Mutating a nanobody against a SpoIIAA-like protein

The starting design is a 113-residue nanobody, modelled against a largely helical patch on a SpoIIAA-like protein from Sediminitomix flava.

Target sequence: MMSETMEVLKNKYCSLFHNKETETLDCIWNSQSYYMPEDEFKRFLLQVVDISTQEDANYIFCDNREFLFTMDDHFHQWHDINVAIPLSQNMRKMAFVQSPDFFTQVSVEQIFEEDHGKNMPVRHFEDSEEAKAWLLQN

Starting nanobody: DVQLVESGGGLVQPGGSLRLSCAASESIAGWSALAWYRQGPGEQRELVAVISNGGKKGYADSVKGRFTISRDNAKNMVYLLMSNLRPEDTAVYYCNRFGRGPWGQGTQVTVSS

Backbone model:
């Protein structure tokens, strides 16, 4: 009956949890993300892609309430090819809880704006419970 | 290919005003963010202002209260109204899809007496 949520990745900036029963990856950022080098962000994102494929995860919940990293133009191209398109092969939905930083949040909204494959709805919420409810509704 | 064309720059005295315009070659209605950047002599390009599709605006501290960004999705235009200009505002100004896609040639703003 009960499925366990396991921490499958942790670094200085975030933790990634997997719930096998709901097929959900939870990415929880902390405020050290303000100081995060771009290379470490890229490395983390590639690990998320790998884990999503290995575990056949269909949903991502990303808690950005403490996420403070802002993306530049070169990052967007890299992300489209290496993250967004590969994720779209398995992901059915992604939900973000919004960053309180205006520039950070606009960067996050922009990153999945291009056509990154097919039928992977991405939504942004102020409330984590609303985000989870939307993510897991059938 | 999307093209962004900046205009409206010029020579202006300190305390003066200018309105910069940016014309996009395609619809901007689906773009979540548009921004103005500037690059002064010998400096790196820096963010000046951002406007979201929902109309929220953000500004660099150096221009807060003096500059206003706006967008007109129907005309595919982005604007930067600059007031109370200072010599340190001298730069080439660029509009951009908040760091995404191509950069235009920019428009020169020179603030000098």
């Amino acid at each position: 009956m009960m499925s366990e949520t396991m921490e499958v990745l942790k670094n200085k900036y975030c933790s990634l949890f997997h719930n096998k029963e709901t097929e959900t990856l939870d990415c929880i950022w902390n405020s050290q993300s303000y100081y995060m080098p771009e290379d470490e962000f890229k490395r983390f994102l590639l690990q998320v892609v790998d884990i999503s494929t290995q575990e056949d995860a269909n949903y991502i919940f990303c808690d950005n309430r403490e996420f403070l990293f802002t993306m530049d133009d070169h990052f967007h191209q890299w992300h489209d090819i290496n993250v967004a398109i590969p994720l779209s092969q398995n992901m059915r939905k992604m939900a973000f809880v919004q960053s309180p930083d205006f520039f950070t949040q606009v960067s996050v909204e922009q990153i999945f704006e291009e056509d990154h494959g097919k039928n992977m709805p991405v939504r942004h919420f102020e409330d984590s419970e609303e985000a989870k409810a939307w993510l897991l509704q059938n | 290919d999307v093209q962004l064309v900046e205009s409206g720059g010029g020579l202006v005295q300190p305390g003066g005003s200018l309105r910069l315009s940016c014309a996009a070659s395609e619809s901007i209605a689906g773009w979540s963010a548009l921004a103005w950047y500037r690059q002064g002599p010998g400096e790196q390009r820096e963010l000046v202002a951002v406007i979201s599709n929902g109309g929220k605006k953000g500004y660099a501290d150096s221009v807060k209260g003096r500059f206003t960004i706006s967008r007109d999705n129907a005309k595919n235009m982005v604007y930067l109204l600059m007031s109370n200009l200072r010599p340190e505002d001298t730069a080439v100004y660029y509009c951009n899809r908040f760091g995404r896609g191509p950069w235009g040639q920019g428009t020169q703003v020179t603030v000098s007496s």

Residues are numbered sequentially along each chain, without an antibody numbering scheme. The nanobody's Leu47, Val50 and Lys56 cover the target's Phe102 and Phe103, while its Phe98 lies against Val106, Ser107 and Gln110. Its Ser32, Arg97 and Arg100 face an acidic region that includes the target's Asp80, Glu113 and Glu114. All structures and binding effects here are computed estimates that only experiments could confirm. Each mutant is built on and compared with the template, the best design so far.

The first mutant changes lysine 57 to phenylalanine and arginine 100 to serine. In CDR2, Lys57 only grazes the target's Phe102. In CDR3, Arg100 rests on the target's His76, Gln110 and Glu114, forms a salt bridge with Asp80 and hydrogen-bonds to the Gln110 backbone. For this pair, the model expects binding to fall sharply, and it finds no reliable pose. Serine is probably too short to replace arginine's contacts, though either mutation could be responsible.

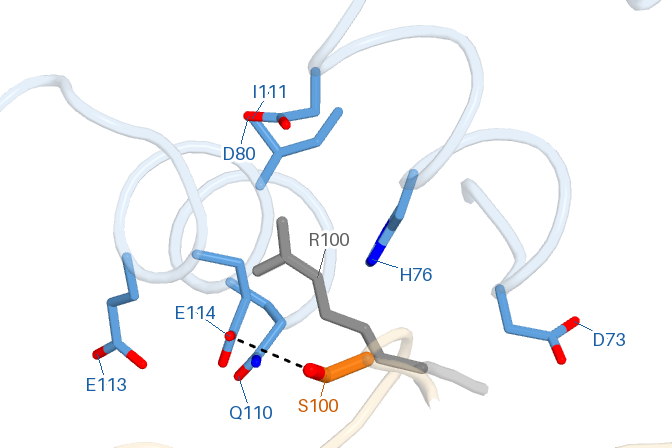
Arginine 100 to serine near the target's His76, Asp80 and Glu114, with the old side chain gray, the new one orange and target residues blue. These views use one predicted model apiece and draw its polar contacts as dashes; some don't hold up in repeat predictions, and the text doesn't count them.

Next comes valine 50 to glutamine, at a CDR2 position that packs against the target's Phe102 and Phe103. The mutation makes for a far worse predicted binder, with no dependable placement. A polar amide likely sits poorly against rings that offer it no good hydrogen-bonding partner.

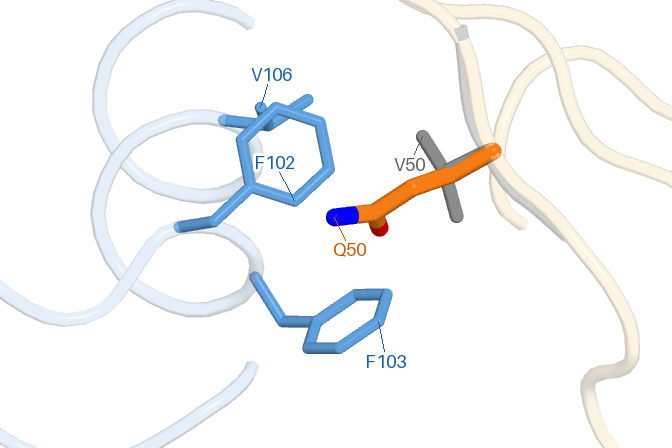
Valine 50 to glutamine, overlaid on the template's pose beside the target's Phe102, Phe103 and Val106.

Arginine 97 to tyrosine replaces a CDR3 residue that forms salt bridges with the target's Glu113 and Glu114 and a backbone hydrogen bond to Gln110. This mutant is predicted to lose much of its affinity, and its pose is uncertain. The likely cost is removing a positive charge beside the glutamates.

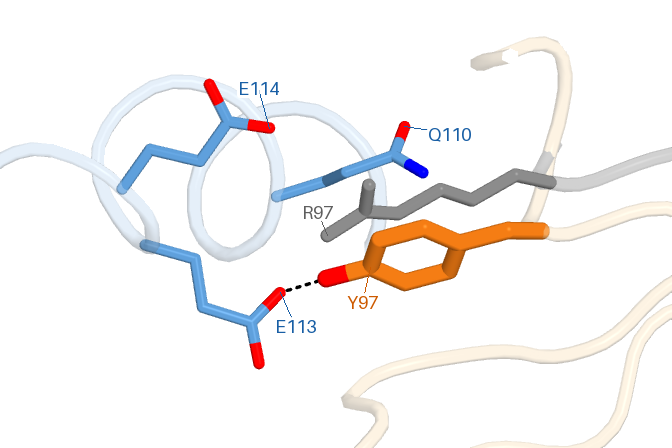
Arginine 97 to tyrosine, with the target's Gln110, Glu113 and Glu114.

Lysine 57 to leucine revisits the residue that brushes the target's Phe102. Once it is made, the nanobody is expected to grip more loosely than the template. Leucine makes the same marginal contact, while elsewhere Arg100 loses its salt bridge to the target's Asp80. The local contacts do not explain that distant change.

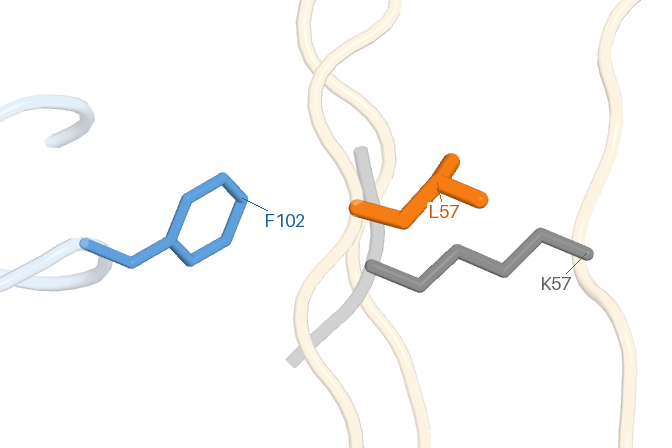
Lysine 57 to leucine, beside the target's Phe102.

Another mutant combines serine 32 to tyrosine with arginine 100 to tyrosine. Ser32, in CDR1, hydrogen-bonds to the target's Glu113, and Arg100 reaches His76, Asp80, Gln110 and Glu114. The model expects binding to rise, and this mutant becomes the template. Tyr32 spreads over the target's Val106, Glu109, Gln110, Glu113 and Glu114, hydrogen-bonding to Glu109 and, through its own backbone, to Glu114. Tyr100 packs on the target's His76 and hydrogen-bonds to Asp115. The nanobody's Lys56 gains a salt bridge to Glu109, while its Arg97 loses the one to Glu113. Broader packing with retained hydrogen bonding plausibly explains the gain, but neither tyrosine can be credited alone.

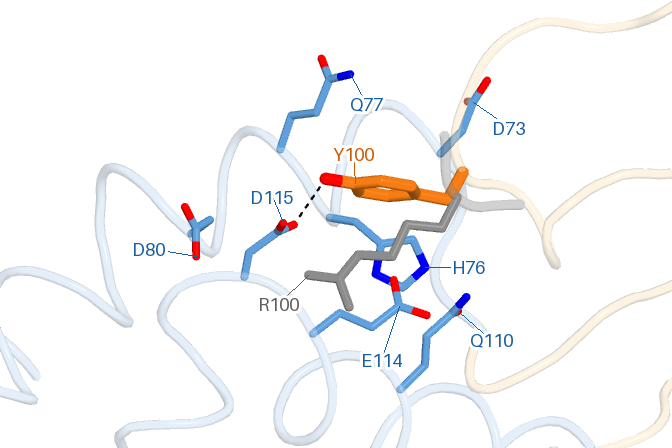
Arginine 100 to tyrosine, among the target's His76, Asp80, Glu114 and Asp115.

Tyrosine 32 to asparagine is then paired with tyrosine 100 to arginine, replacing the rings that contact the target's Glu109 helix and His76. The pair makes for a much worse predicted binder, without a trustworthy pose. Since the starting design accommodates Arg100, suspicion falls on the small Asn32, although it is not tested alone.

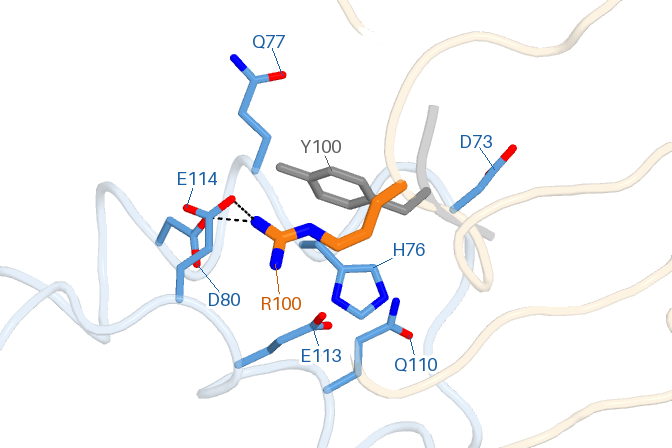
Tyrosine 100 to arginine, with the target's His76, Asp80 and Glu114.

The next mutant carries tyrosine 32 to phenylalanine and phenylalanine 98 to arginine. Tyr32 packs along the target helix and hydrogen-bonds to Glu109, and Phe98, in CDR3, touches the target's Val106, Ser107 and Gln110. This mutant is predicted to lose affinity, and the pose shifts. Phe32 still packs on the target's Val106, Glu109 and Glu113, but has no hydroxyl for Glu109, and Lys56 loses its salt bridge there too. Arg98 leaves Val106, reaches the target's Asp73 and hydrogen-bonds to Gln110 and the Met71 backbone. These and other new polar contacts apparently do not repay what is lost.

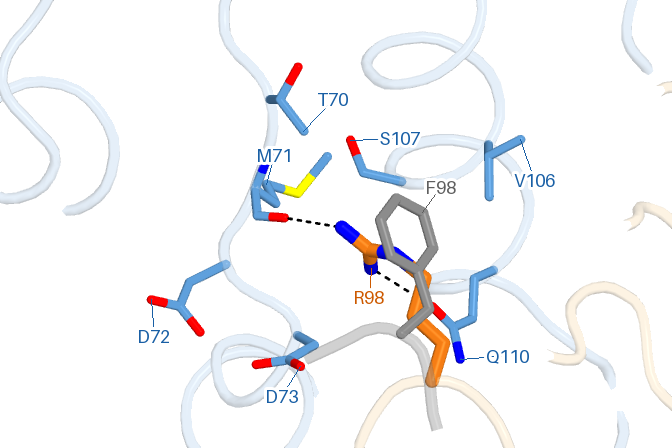
Phenylalanine 98 to arginine, near the target's Met71, Asp73, Ser107 and Gln110.

Tyrosine 32 to glutamate alters only the residue lying across the target's Val106, Glu109, Gln110, Glu113 and Glu114. With this mutation, the modelled grip is far looser than the template's, and no convincing pose emerges. Glutamate removes the ring and puts negative charge among acidic residues, and both effects probably hurt.

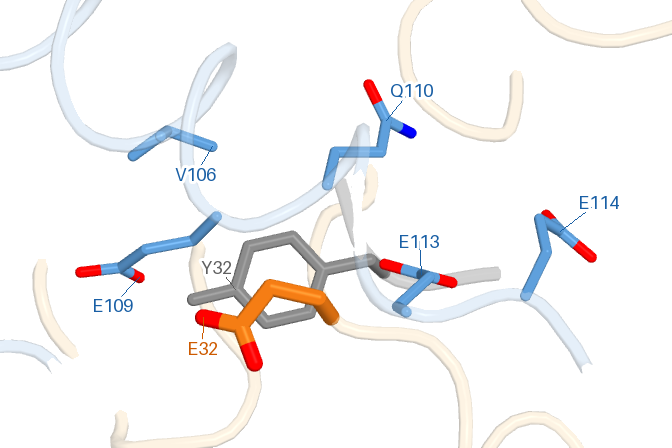
Tyrosine 32 to glutamate, facing the target's Glu109, Glu113 and Glu114.

Valine 50 to isoleucine and phenylalanine 98 to tryptophan are tried together. Val50 sits on the target's Phe102 and Phe103, and Phe98 on Val106, Ser107 and Gln110. The model expects binding to drop steeply and cannot settle on a pose. Both replacements are hydrophobic but larger, so crowding at either site is a reasonable guess.

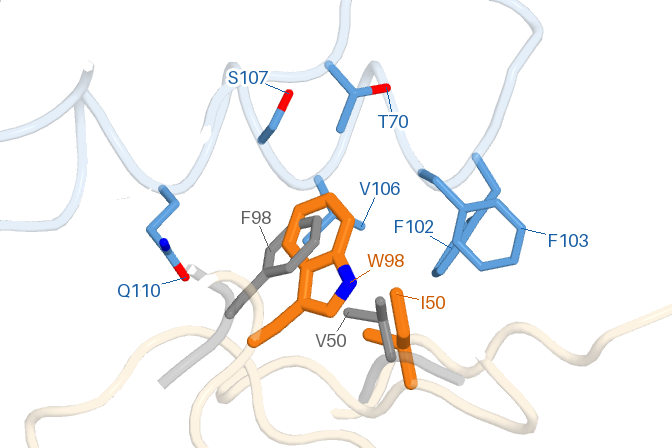
Valine 50 to isoleucine and phenylalanine 98 to tryptophan, with the target's Phe102, Phe103, Val106 and Gln110.

Glycine 58 to serine comes with arginine 97 to glycine. Gly58, in CDR2, skims the target's Phe102 and Phe103, while Arg97 pairs with Glu114. The result is a far poorer predicted binder that cannot be placed reliably. Losing the salt bridge would fit the earlier result with Tyr97, though Ser58 may contribute.

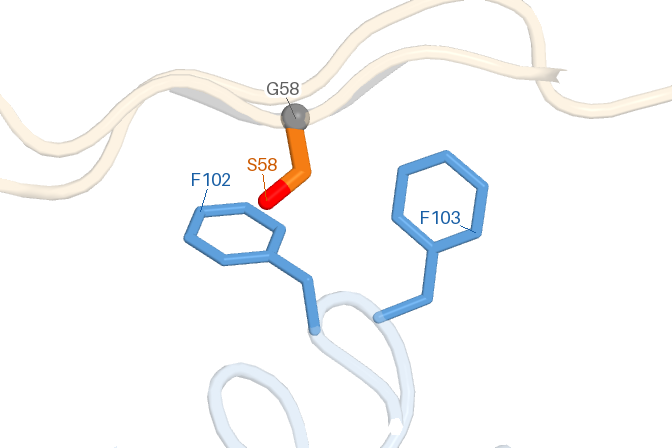
Glycine 58 to serine, overlaid on the template's pose next to the target's Phe102 and Phe103.

Arginine 97 to leucine is combined with glycine 99 to glutamine. Arg97 pairs with the target's Glu114, and Gly99 makes a backbone-to-backbone hydrogen bond with Asp73. This mutant is expected to lose a great deal of affinity, and its pose is unresolved. Again the positive charge is gone, and replacing a flexible glycine may also distort CDR3.

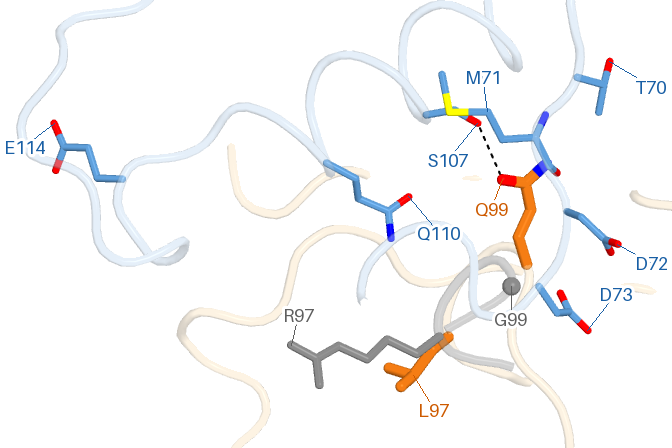
Arginine 97 to leucine and glycine 99 to glutamine, with the target's Asp73, Gln110 and Glu114.

In CDR1, tryptophan 31 to phenylalanine accompanies tyrosine 32 to asparagine. Trp31 has only a glancing contact with the target's Glu114, whereas Tyr32 covers the helix leading up to it. Once both are made, the predicted grip is much looser, with no credible pose. Lost Tyr32 packing is a likely cause, but Trp31 could also help shape the loop.

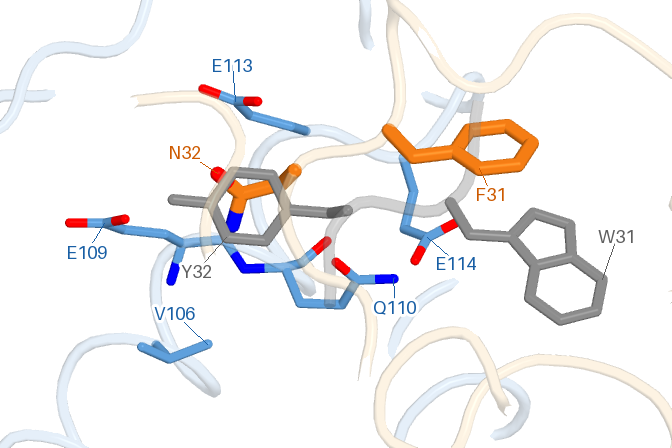
Tryptophan 31 to phenylalanine and tyrosine 32 to asparagine, beside the target's Glu109, Glu113 and Glu114.

Glycine 58 to valine is paired with phenylalanine 98 to glutamine. Gly58 lies at the edge of the target's Phe102 and Phe103, and Phe98 against Val106, Ser107 and Gln110. The model expects binding to fall a long way and offers no firm pose. Valine may crowd the rings, or glutamine may be too polar for its site.

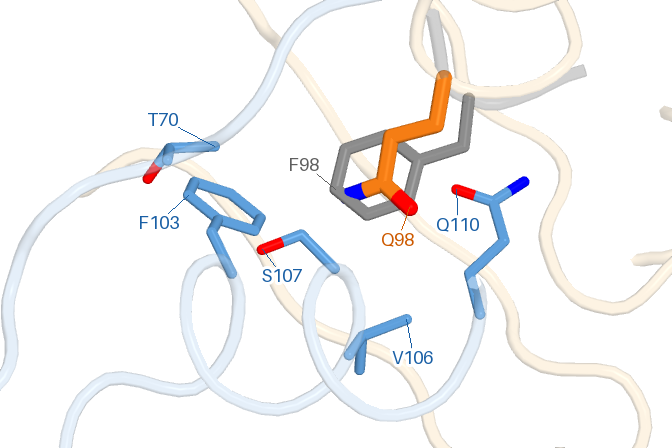
Phenylalanine 98 to glutamine, overlaid on the template's pose with the target's Val106, Ser107 and Gln110.

The following mutant has lysine 56 to asparagine and glycine 101 to arginine. Lys56 packs on the target's Phe102 and pairs with Glu109, while Gly101 just reaches Asp73. These make for an essentially unchanged predicted binder, and the template stays. Asn56 keeps the packing but loses the salt bridge, Arg101 forms one with the target's Asp73, and Phe98 picks up the target's Phe103. The gains and loss may cancel, or each may matter little.

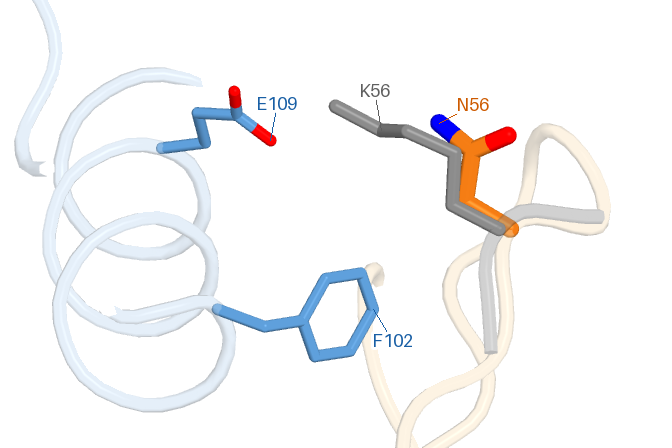
Lysine 56 to asparagine, beside the target's Phe102 and Glu109.

In CDR2, serine 52 to threonine joins lysine 56 to arginine. Ser52 has no consistent target contact, and Lys56 touches the target's Phe102 and Glu109. This mutant is predicted to gain affinity and becomes the template. Thr52 now packs on the target's Val106, and Arg56 preserves both the packing and the salt bridge. Threonine's extra methyl group may fill a gap, but arginine's share cannot be separated.

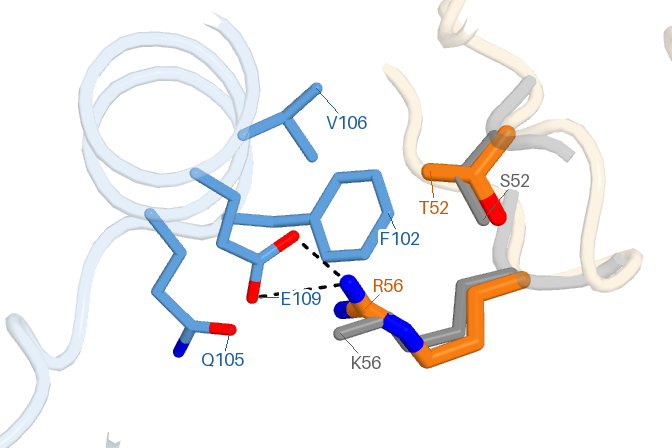
Serine 52 to threonine and lysine 56 to arginine, with the target's Phe102, Val106 and Glu109.

Phenylalanine 98 to isoleucine changes a residue that now packs on the target's Val106 and Ser107 and makes a backbone hydrogen bond to Gln110. With it, the nanobody is expected to grip more tightly than the template, so the mutation is carried forward. Ile98 gives up Val106 but keeps the other contacts. Elsewhere, Ala60 meets the target's Phe103, and Gly99 gains backbone hydrogen bonds with the target's His74 and Phe75. A compact hydrophobic side chain seems to let CDR3 settle closer, consistent with the poorer mutants carrying bulky tryptophan or polar residues here.

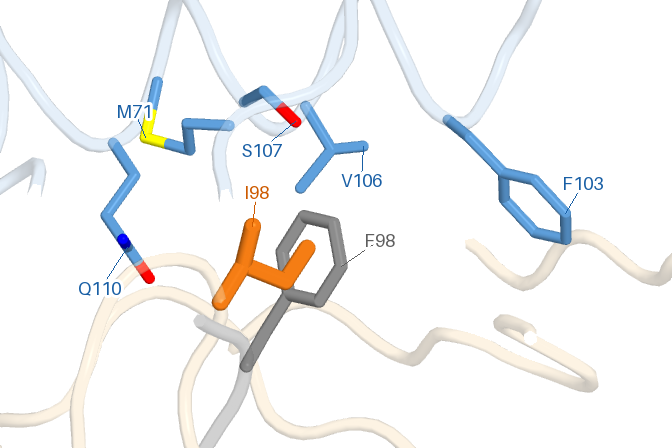
Phenylalanine 98 to isoleucine, with the target's Val106, Ser107 and Gln110.

Tyrosine 32 to asparagine is now combined with glycine 58 to histidine. Tyr32 spans the target from Val106 to Glu114, while Gly58 lightly touches Phe102 and Phe103. The model expects binding to fall sharply, with a shifted pose. Asn32 keeps the hydrogen bond to the target's Glu109 but packs only on Gln110. His58 packs on both target phenylalanines and Thr52 reaches Phe102, yet Val50 and Thr52 lose Val106, and Arg56 loses Phe102. The new contacts probably come at the expense of better ones.

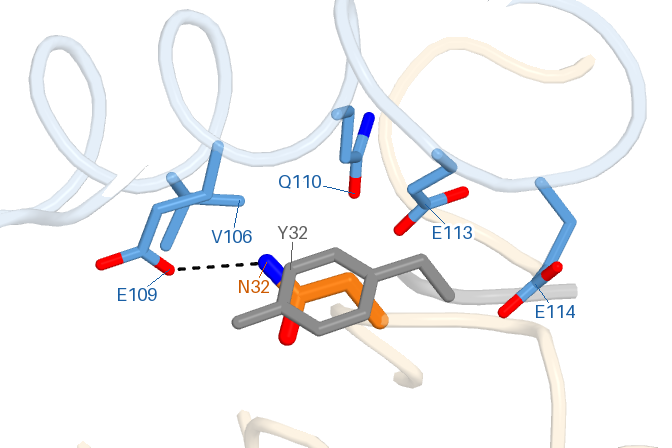
Tyrosine 32 to asparagine, with the target's Val106, Glu109 and Gln110.

Proline 102 to arginine alters a CDR3 residue with no lasting target contact. It makes for a predicted binder about equal to the template, which is retained. Arg102 finds no steady partner either, which probably explains the indifference. Elsewhere, Ala33 gains a backbone hydrogen bond to the target's Gln110, Ile98 loses its own, and Tyr32 slips off the target's Val106.

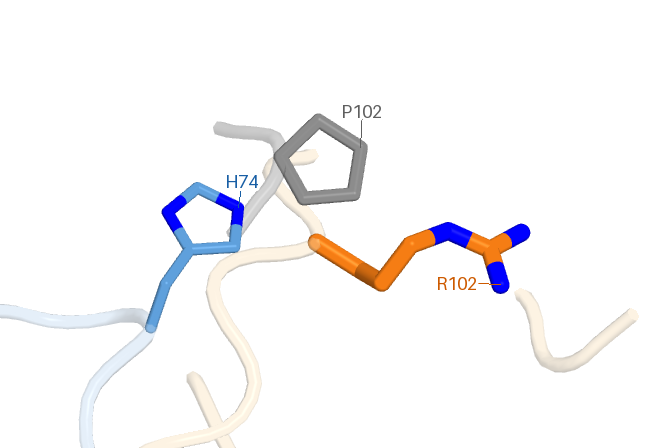
Proline 102 to arginine, near the target's His74.

The best design overall carries Tyr32, Thr52, Arg56, Ile98 and Tyr100. It is predicted to bind far better than the starting nanobody, and its interface is modelled with confidence.

Final nanobody: DVQLVESGGGLVQPGGSLRLSCAASESIAGWYALAWYRQGPGEQRELVAVITNGGRKGYADSVKGRFTISRDNAKNMVYLLMSNLRPEDTAVYYCNRIGYGPWGQGTQVTVSS

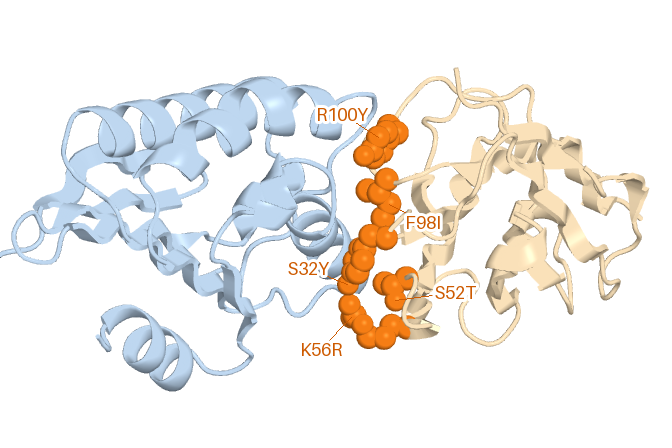
The final complex, with the target pale blue, the nanobody pale orange and side chains that differ from the start as orange spheres.

On this target, the predictions favor compact nonpolar contacts over Phe102, Phe103 and Val106, supplied by the nanobody's Leu47, Val50, Thr52 and Ala60. For the target's acidic stretch from Glu109 to Glu114, they favor a tyrosine at nanobody position 32, which both packs and hydrogen-bonds, and a positive Arg97 paired with Glu114. Arg56 pairs with the target's Glu109, although the evidence for needing that charge is weaker. In CDR3, the preference is for a modest hydrophobic residue at 98, with Gly99 bonding to the target backbone from His74 to His76. Tyr100 rests on the target's His76, and the framework's Trp103 meets its Asp73.

The predictions argue against acidic residues at nanobody position 32, glutamine at 50, leucine at 57 and loss of Arg97. With less certainty, because these mutations come in pairs, they also discourage asparagine at 32, bulkier or polar residues at 98, extra bulk at 50 and replacing the glycines at 58 and 99.